# Fitting an antibody to a PPC domain

The target is a PPC domain-containing protein from Bacillota: MFFHKFGDTYAIRLERGEELAASLKELCVTERVRLGTLSGLGAMDHVVVGVYDLAEKRFCPNVFDEPLEMTGLEGSVTEREGEPYLHIHASFGRADGSVIGGHLSEARVSATAELFLRALAGRVGRVFDEETGLNLLDFRLEG

The starting binder is an antibody Fv: VH: EVQLVESGGGLIQPGGSLRLSCAASGLTVSLNPMHWVRQAPGKGLEWVSVLQIDEYTFYADSVKGRFTISRNNSKNTLYLQMNSLRAEDTAIYYCARRLITYLDSWGQGTLVTVSS VL: DIQMTQSPSSVSASVGDRVTITCRASQGIRNSLAWYQQKPGKAPQLLIYAADELRSGVPPRFSGSGSGTDFTLTITSLQPEDFASYYCQQLGKTVELTFGGGTKVEIK

Here is the predicted structure of the unmutated complex.
């Protein structure tokens, strides 16, 4: 992984074989990014994406092991239990031009990925919500 | 060098509880999908659970509702909380790291015996 | 859920024999299949990943083949250290793994 900070924004290049979620989380830890936004694109060859089933309160993953074009990535970096908490959705073009996507669990870079992380001042936490079964944004970061 | 060291196994009565630990070195537990796999004496391998990087969890039907996978990132340790234990839960329990689609690193295992 | 049917359940063989083990998936899994070797009293060890890729340090007498639903592990000249149990494993559609039933390779 290569990166450089320009003002409040990191320009990031991931290399072949790197896993996107782990690489971004590691960057947030080492650079002490506690609040931020993520965007990007790239080429992947292993992706796990899916949809949260609200009725069953469970994530429904789908595995894709094939050449994929990440046509978009949107994410947030917040804080949970003193660590960066990344929440990422992404879309991927398949060889036939169809698109798959959803909540991103895993993505392995097959050639390169181009990402931008904008660090914001302040702190936003997470709180578990029993009604949804999700960790929701918490604007009362008191511990 | 990746090392995974399981502990916490032992003899327990049916209906009891145990917590297994898997201490990791050479990898970061919070940056990898982590699995539990078990093997009953003289039997094959049976997948038990996974904890994903994004913290979603999945369980085999045979343990769903009774077992909980978790981690402590500051200790770099994976856990398996086993409640309402049954005789059929008797096995060696392995922790393993998944790389893409395969388990490239395994611990030595810890024996759990559920017997009256 | 994807079922893995592994055969045979055991094979008796001599040093130098060719041994073939098969796995069949109930649904297509492309090449998302791994093979493991387990010696008595030891943890399983990765042997082959992506159906046909040898892990570093695995002897070339081991080979994997297949894609889709039908997969084969071949040992072309059995050695004393190869007497072990072998398992296939899939991760083709979800993050939930499935193992084959295992094959015990024993001395004849």
């Amino acid at each position: 992984m290569f990166f450089h900070k320009f003002g409040d924004t990191y320009a990031i290049r991931l290399e072949r074989g790197e896993e996107l979620a782990a690489s971004l989380k590691e960057l947030c830890v080492t650079e002490r990014v506690r609040l931020g936004t993520l965007s990007g694109l790239g080429a992947m060859d292993h992706v796990v994406v899916g949809v949260y089933d609200l009725a069953e309160k469970r994530f429904c993953p789908n595995v894709f092991d094939e050449p994929l074009e990440m046509t978009g990535l949107e994410g947030s970096v917040t804080e949970r239990e003193g660590e960066p908490y990344l929440h990422i959705h992404a879309s991927f073009g398949r060889a036939d031009g169809s698109v798959i996507g959803g909540h991103l669990s895993e993505a392995r870079v097959s050639a390169t990925a181009e990402l931008f992380l904008r660090a914001l001042a302040g702190r936003v936490g997470r709180v578990f919500d029993e009604e949804t079964g999700l960790n929701l944004l918490d604007f009362r970061l008191e511990g | 060098e990746v090392q995974l060291v399981e502990s916490g196994g032992g003899l327990i009565q049916p209906g009891g509880s145990l917590r297994l630990s898997c201490a990791a070195s050479g990898l970061t537990v919070s940056l990898n999908p982590m699995h539990w796999v078990r093997q009953a004496p003289g039997k094959g391998l049976e997948w038990v659970s996974v904890l994903q990087i994004d913290e979603y969890t999945f369980y085999a039907d045979s343990v769903k509702g009774r077992f909980t996978i978790s981690r402590n990132n500051s200790k770099n340790t994976l856990y398996l909380q086993m409640n309402s234990l049954r005789a059929e839960d008797t096995a060696i329990y392995y922790c393993a790291r998944r790389l893409i689609t395969y388990l490239d690193s395994w611990g030595q295992g810890t024996l759990v015996t559920v017997s009256s | 859920d994807i079922q893995m049917t592994q055969s045979p359940s055991s094979v008796s063989a001599s040093v130098g024999d060719r041994v073939t083990i098969t796995c069949r998936a109930s649904q297509g899994i492309r090449n998302s299949l791994a093979w493991y070797q387990q010696k008595p009293g030891k943890a399983p060890q990765l042997l082959i990943y992506a159906a046909d890729e040898l892990r570093s340090g695995v002897p070339p007498r081991f080979s994997g083949s297949g894609s889709g639903t039908d997969f084969t592990l071949t040992i072309t000249s059995l050695q004393p250290e190869d007497f072990a149990s072998y398992y296939c494993q899939q991760l083709g559609k979800t993050v939930e793994l499935t193992f084959g039933g295992g094959t015990k390779v024993e001395i004849k």

The site covers target strands carrying His46, Phe59, Val63 and His103 through Arg108, a helical patch around Ala22 and Lys25, and nearby loops. Every structure and outcome here is computed, with nothing measured in a lab.

Numbering runs sequentially along each chain, and CDRs are the antibody's binding loops. Each mutant is built on and compared with the working design, the best so far.

## Heavy-chain loops across the helix and strands

Q: What happens with heavy-chain Leu31Phe in CDR1 and Asp54Tyr in CDR2?

A: The mutant ranks far worse, and the model cannot place it confidently. Leu31 originally rests against target Ala22 and Lys25, while Asp54 hydrogen-bonds to target His103 and Ser105. Either ring may be too bulky, but there is no reliable structure to check.

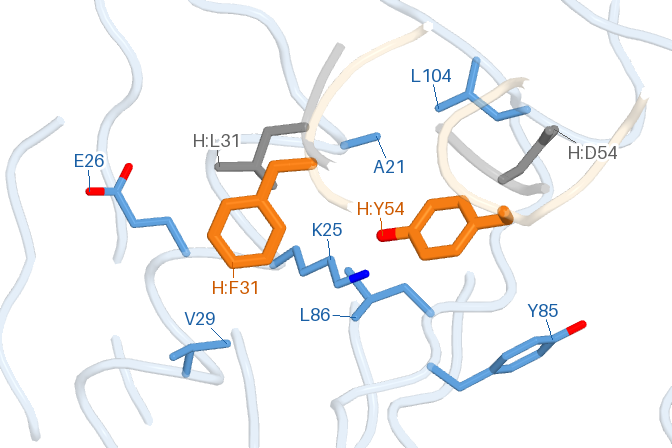
Heavy-chain Asp54Tyr and Leu31Phe near target Ala21, Lys25 and Leu104, with old side chains gray, new ones orange and target residues blue. In every panel, a dashed line is a polar contact in that particular model; the text counts only contacts that most of the models share.

Q: How does heavy-chain Tyr56Leu in CDR2 fare with Ile100Glu in CDR3?

A: It comes out behind in the prediction. Tyr56 nestles among target Tyr52, Phe59 and His103, whereas leucine reaches only Phe59. Glu100 forms a salt bridge with target Arg108 but gives up isoleucine's contact with His46. The new charge pair apparently cannot repay the lost packing.

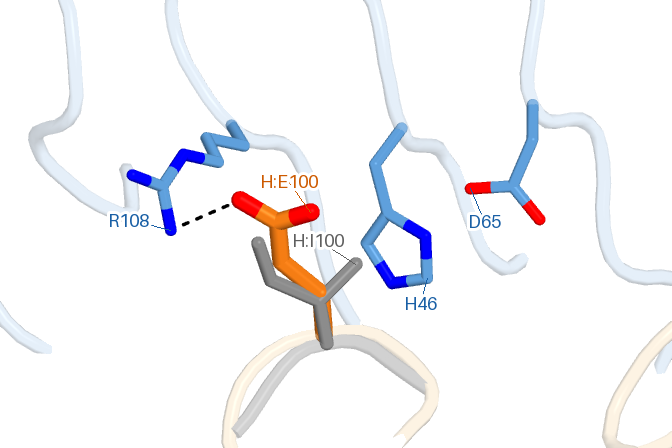
Heavy-chain Ile100Glu beside target His46 and Arg108.

Q: What about heavy-chain Asp54Met and Tyr56Gly?

A: This mutant is less likely to bind, by the model. Methionine trades aspartate's hydrogen bonds for greasy contacts with target Ala21, Leu86 and Ile88. Glycine leaves the aromatic patch bare. Either change could explain the drop.

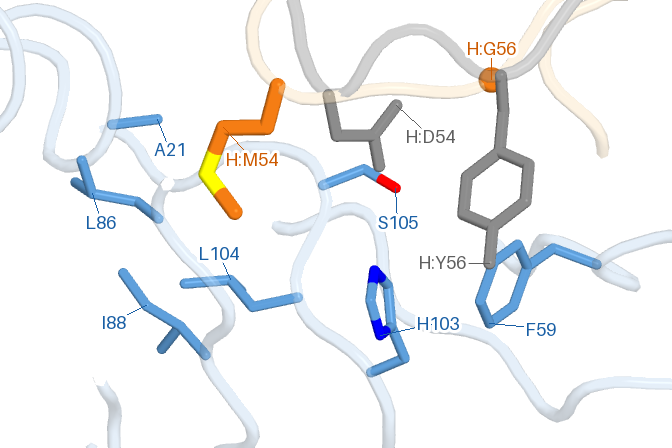
Heavy-chain Asp54Met and Tyr56Gly with target Ala21, Phe59, Leu86 and His103.

Q: What does heavy-chain Arg98Leu in CDR3 do alongside light-chain Arg30Asn in CDR1?

A: The pair ranks far worse, with no dependable predicted arrangement. Leucine cannot replace Arg98's salt bridge to target Glu106, and the shorter asparagine may miss Arg30's hydrogen bond to the target Asp65 backbone. Their effects cannot be separated.

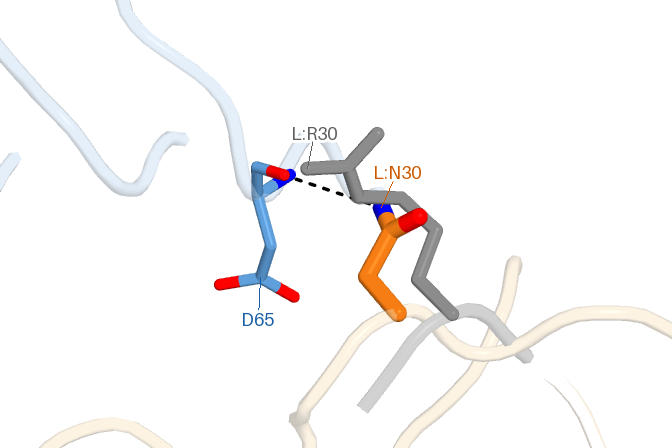
Light-chain Arg30Asn near target Asp65.

Q: And heavy-chain Ser30Asp in CDR1 with Asp54Asn?

A: The ranking is worse. Asp30 turns a faint contact with target Lys25 into a salt bridge, but sits near the like-charged target Glu83. Asn54, despite resembling aspartate, loses the hydrogen bonds to target His103 and Ser105, hinting that they depend on the charged group.

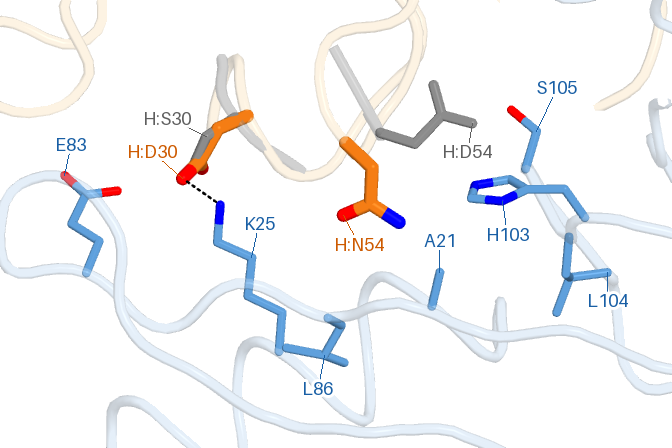
Heavy-chain Asp54Asn and Ser30Asp with target Lys25, Glu83, His103 and Ser105.

## Light-chain CDR3 and the neighbouring heavy-chain loops

Q: How do heavy-chain Gln52Thr in CDR2 and light-chain Thr94Asn in CDR3 perform?

A: They rank about level, so the starting design stays. Thr52 loses glutamine's hydrogen bond to target Glu106 and only grazes Ser105, which suggests that bond is dispensable. Light-chain position 94 brushes target Pro61 with either side chain.

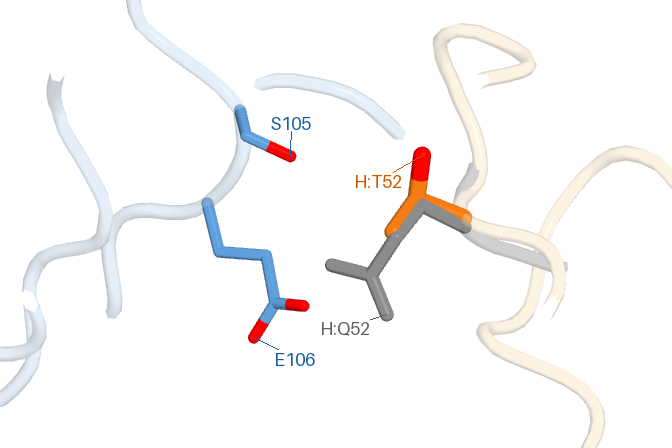
Heavy-chain Gln52Thr beside target Ser105 and Glu106.

Q: What follows from heavy-chain Asp54Gly and Ile100Val?

A: The mutant falls far behind in the prediction. Valine keeps isoleucine's contacts with target His46 and Arg108, while glycine makes none of aspartate's. That points toward position 54, though neither substitution is tested alone.

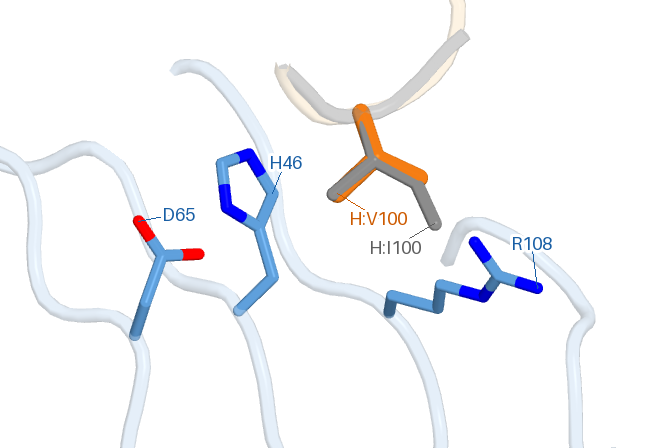
Heavy-chain Ile100Val beside target His46 and Arg108.

Q: What if light-chain Thr94Asn is paired with Glu96Gln in the same loop?

A: The ranking is essentially unchanged, and neither is kept. Position 94 remains at the fringe, and position 96 has no lasting target contact with or without its charge.

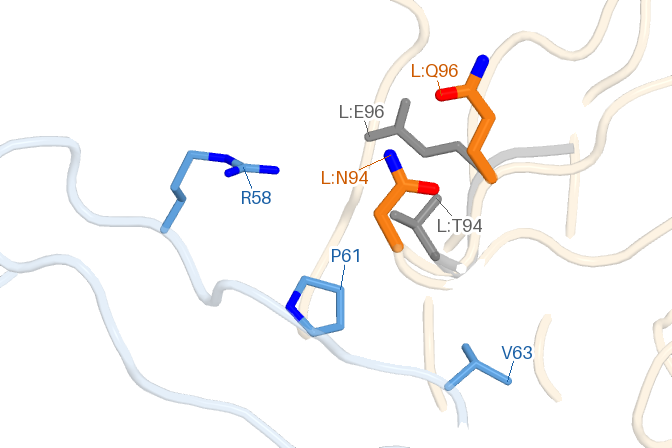
Light-chain Thr94Asn and Glu96Gln near target Arg58, Pro61 and Val63.

Q: How does light-chain Thr94Asn fare with heavy-chain Thr101Asn in CDR3?

A: This mutant ranks better, and both substitutions enter the working design. Thr101 only skims target His46 and Asp65, but asparagine's longer amide hydrogen-bonds to Asp65. Light-chain Ser32 loses its own bond to that residue, while light-chain Arg30 gains a salt bridge with target Glu66.

Asn101 is the likelier contributor, since light-chain Asn94 still only brushes target Pro61 and brought no gain in earlier pairings.

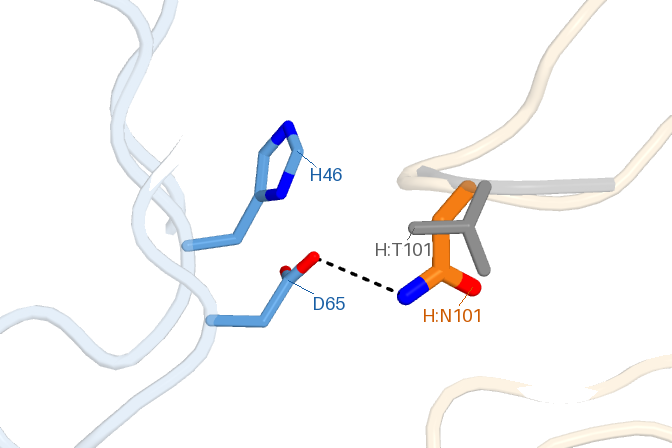
Heavy-chain Thr101Asn beside target His46 and Asp65.

## Heavy-chain CDR2 and the light-chain loops

Q: What is the effect of heavy-chain Gln52Lys and Tyr56Val?

A: Binding becomes far less likely, by the model. Gln52 now hydrogen-bonds to target Ser105 and Glu106, and lysine keeps only the Ser105 bond despite its complementary charge. Valine retains just Phe59 from the target's aromatic patch. Heavy-chain Asn101 also loses its bond to target Asp65, so the disturbance seems to spread.

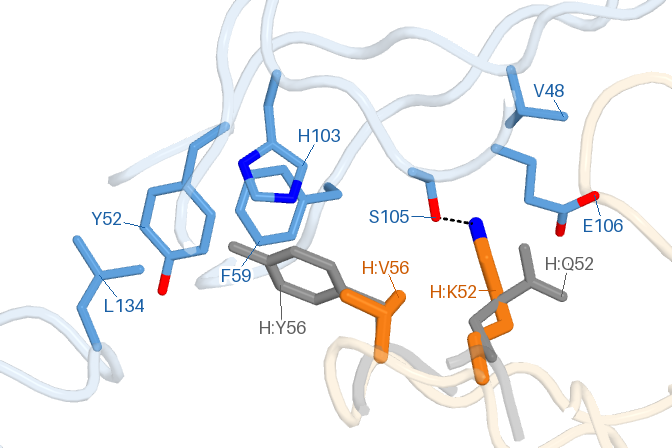
Heavy-chain Tyr56Val and Gln52Lys with target Tyr52, Phe59, His103, Ser105 and Glu106.

Q: What about heavy-chain Tyr56Lys with light-chain Arg30Lys?

A: It ranks worse. Lys30 preserves the salt bridge to target Glu66 and hydrogen-bonds to the Asp65 backbone, though it packs less against Glu66. Lys56 meets only target Phe59, so the missing ring is a plausible cause.

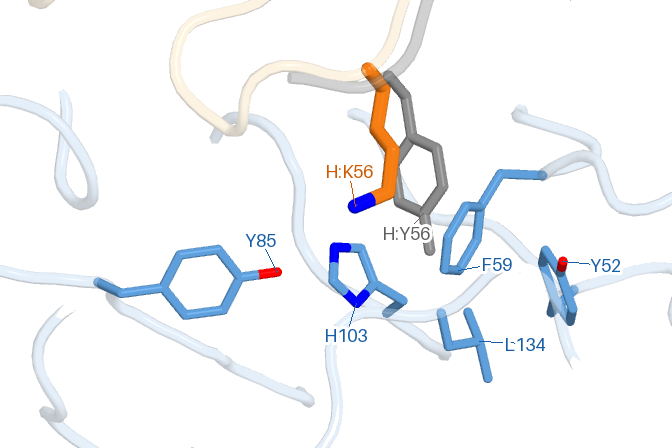
Heavy-chain Tyr56Lys beside target Tyr52, Phe59 and His103.

Q: How do heavy-chain Gln52Leu and Ile53Asn, neighbours in CDR2, turn out?

A: They come out ahead in the prediction, and both join the working design. Leu52 exchanges glutamine's hydrogen bonds for light contact with target Phe59, Ser105 and Glu106. Asn53 grazes target Ala21 and Ser105 as well as isoleucine's neighbours, Glu19 and Ala22.

These faint contacts do not explain the gain. The antibody may settle more snugly overall, since heavy-chain Leu31 now also reaches target Glu26 and light-chain Val95 reaches Pro61.

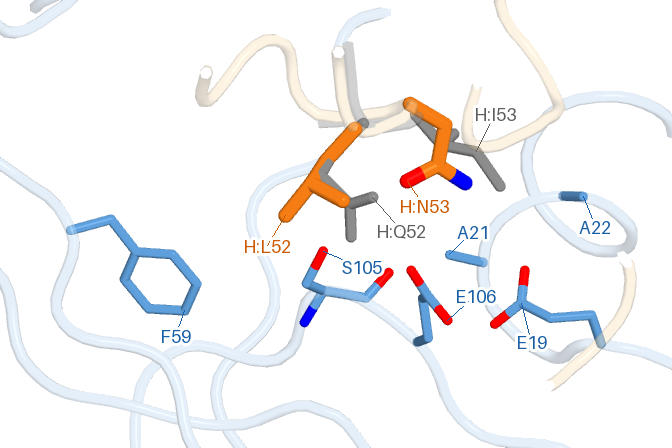
Heavy-chain Gln52Leu and Ile53Asn with target Glu19, Ala22, Phe59, Ser105 and Glu106.

Q: What happens with light-chain Leu91His and Val95Glu in CDR3?

A: The mutant ranks far worse, and its placement is uncertain. In the working design, Leu91 lies against target Val63, and Val95 against Val48 and Pro61. Polar or charged groups probably suit this hydrophobic surface poorly, since it cannot replace the water they shed.

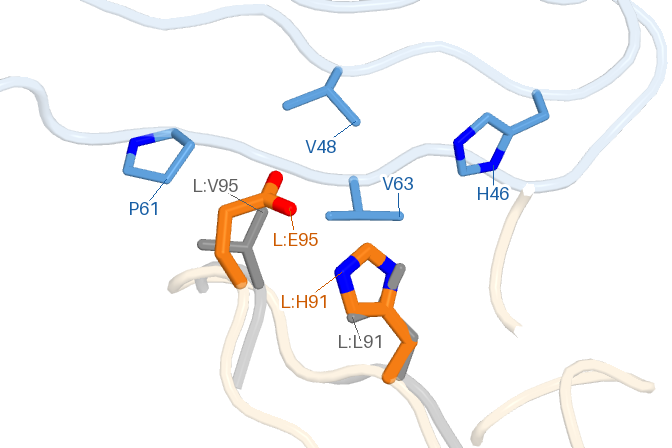
Light-chain Val95Glu and Leu91His near target Val48, Pro61 and Val63.

Q: And heavy-chain Tyr56Phe with light-chain Ser32Arg in CDR1?

A: This pair finishes behind in the prediction. Phenylalanine keeps tyrosine's packing against target Tyr52, Phe59 and His103. Arginine replaces serine's slight contact with target Asp65 with packing and a salt bridge. The contacts do not account for the decline, which could reflect the missing hydroxyl or the cost of fitting arginine.

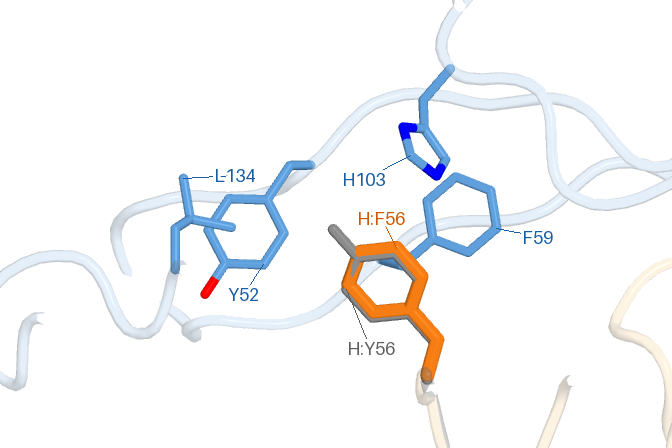
Heavy-chain Tyr56Phe beside target Tyr52, Phe59 and His103.

## Heavy-chain loops along the Ser105 to Arg108 stretch

Q: What do heavy-chain Ser30Ala and Leu52Ile do?

A: They make binding much less likely, by the model. Ala30 still grazes target Lys25 but no longer Glu83. Ile52 presses against target Glu106, and nearby heavy-chain Asp54 loses its hydrogen bonds to His103 and Ser105. New bonds from heavy-chain Glu55 to target Tyr85 and heavy-chain Tyr56 to target His103 apparently fail to compensate. Isoleucine's shape may shift the loop, though the substitutions are not separated.

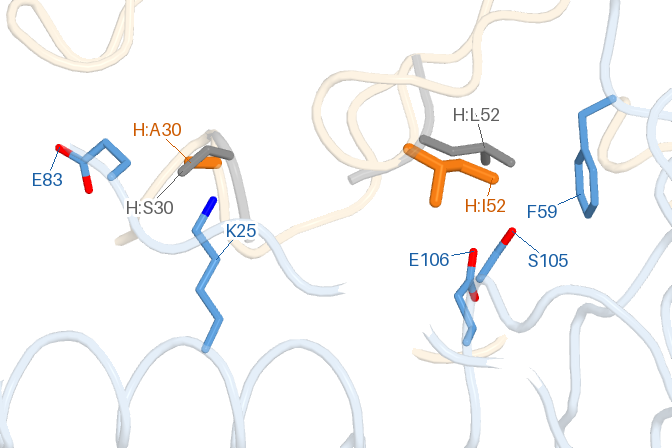
Heavy-chain Leu52Ile and Ser30Ala with target Lys25, Glu83, Ser105 and Glu106.

Q: How do heavy-chain Asn53Arg and Ile100Arg compare?

A: They rank about the same, and the working design stands. Arg53 makes firmer contacts than asparagine, lying against target Ala21 and hydrogen-bonding to the Ser105 backbone. Arg100 keeps the packing on target His46 and Arg108, adding a backbone hydrogen bond to His46 and a salt bridge to Asp45. Repulsion from target Arg108 may offset these gains.

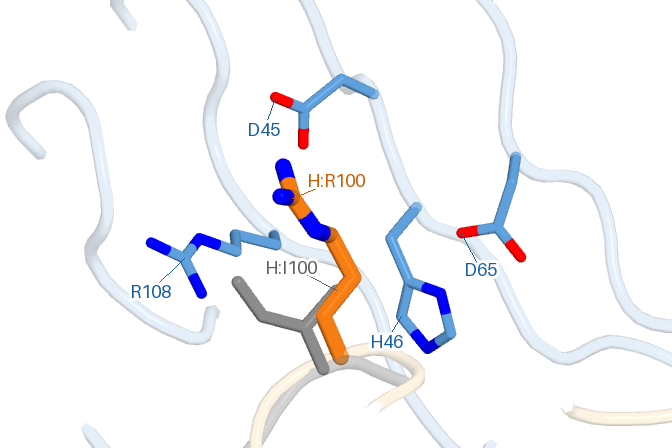
Heavy-chain Ile100Arg with target Asp45, His46 and Arg108.

## The complete interface

The best design carries heavy-chain Gln52Leu, Ile53Asn and Thr101Asn, plus light-chain Thr94Asn. It ranks better than the start and has a confidently predicted interface.

Its sequence is: VH: EVQLVESGGGLIQPGGSLRLSCAASGLTVSLNPMHWVRQAPGKGLEWVSVLLNDEYTFYADSVKGRFTISRNNSKNTLYLQMNSLRAEDTAIYYCARRLINYLDSWGQGTLVTVSS VL: DIQMTQSPSSVSASVGDRVTITCRASQGIRNSLAWYQQKPGKAPQLLIYAADELRSGVPPRFSGSGSGTDFTLTITSLQPEDFASYYCQQLGKNVELTFGGGTKVEIK

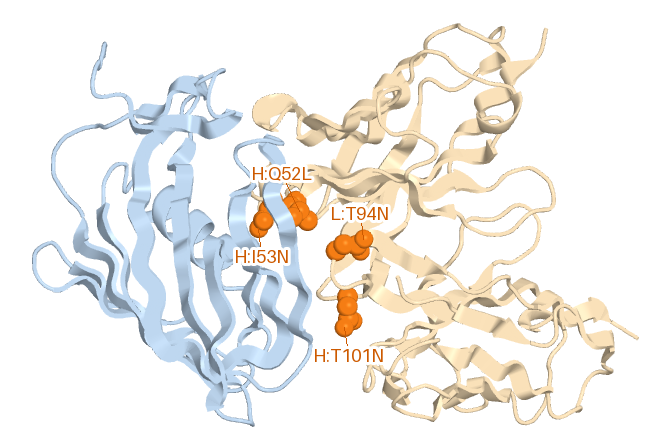
The final complex, with the target pale blue, the binder pale orange and side chains that differ from the start as orange spheres.

## What this target wants

Because substitutions come in pairs, single-position preferences are inferences. The predictions favor heavy-chain Asp54 for hydrogen bonds to target His103 and Ser105, and heavy-chain Tyr56 for the patch of target Tyr52, Phe59 and His103. Every mutant replacing either ranks worse.

They also favor hydrophobic side chains at light-chain 91 and 95, over target Val48, Pro61 and Val63, and leucine at heavy-chain 31 against the helix. Heavy-chain 100 appears to need a side chain that covers target His46 and Arg108.

Among polar contacts, the predictions support heavy-chain Arg98 facing target Glu106, heavy-chain Asn101 facing Asp65, and a positive charge at light-chain 30 facing Glu66. Heavy-chain Leu52 and Asn53 are favored as a pair, while light-chain 94 and 96 look tolerant.

The modelled results argue against stripping the ring from heavy-chain 56, putting charge on the hydrophobic patch, or making nearby changes that dislodge heavy-chain Asp54. An added salt bridge is no assurance of a better prediction, especially beside a like charge or at the expense of packing.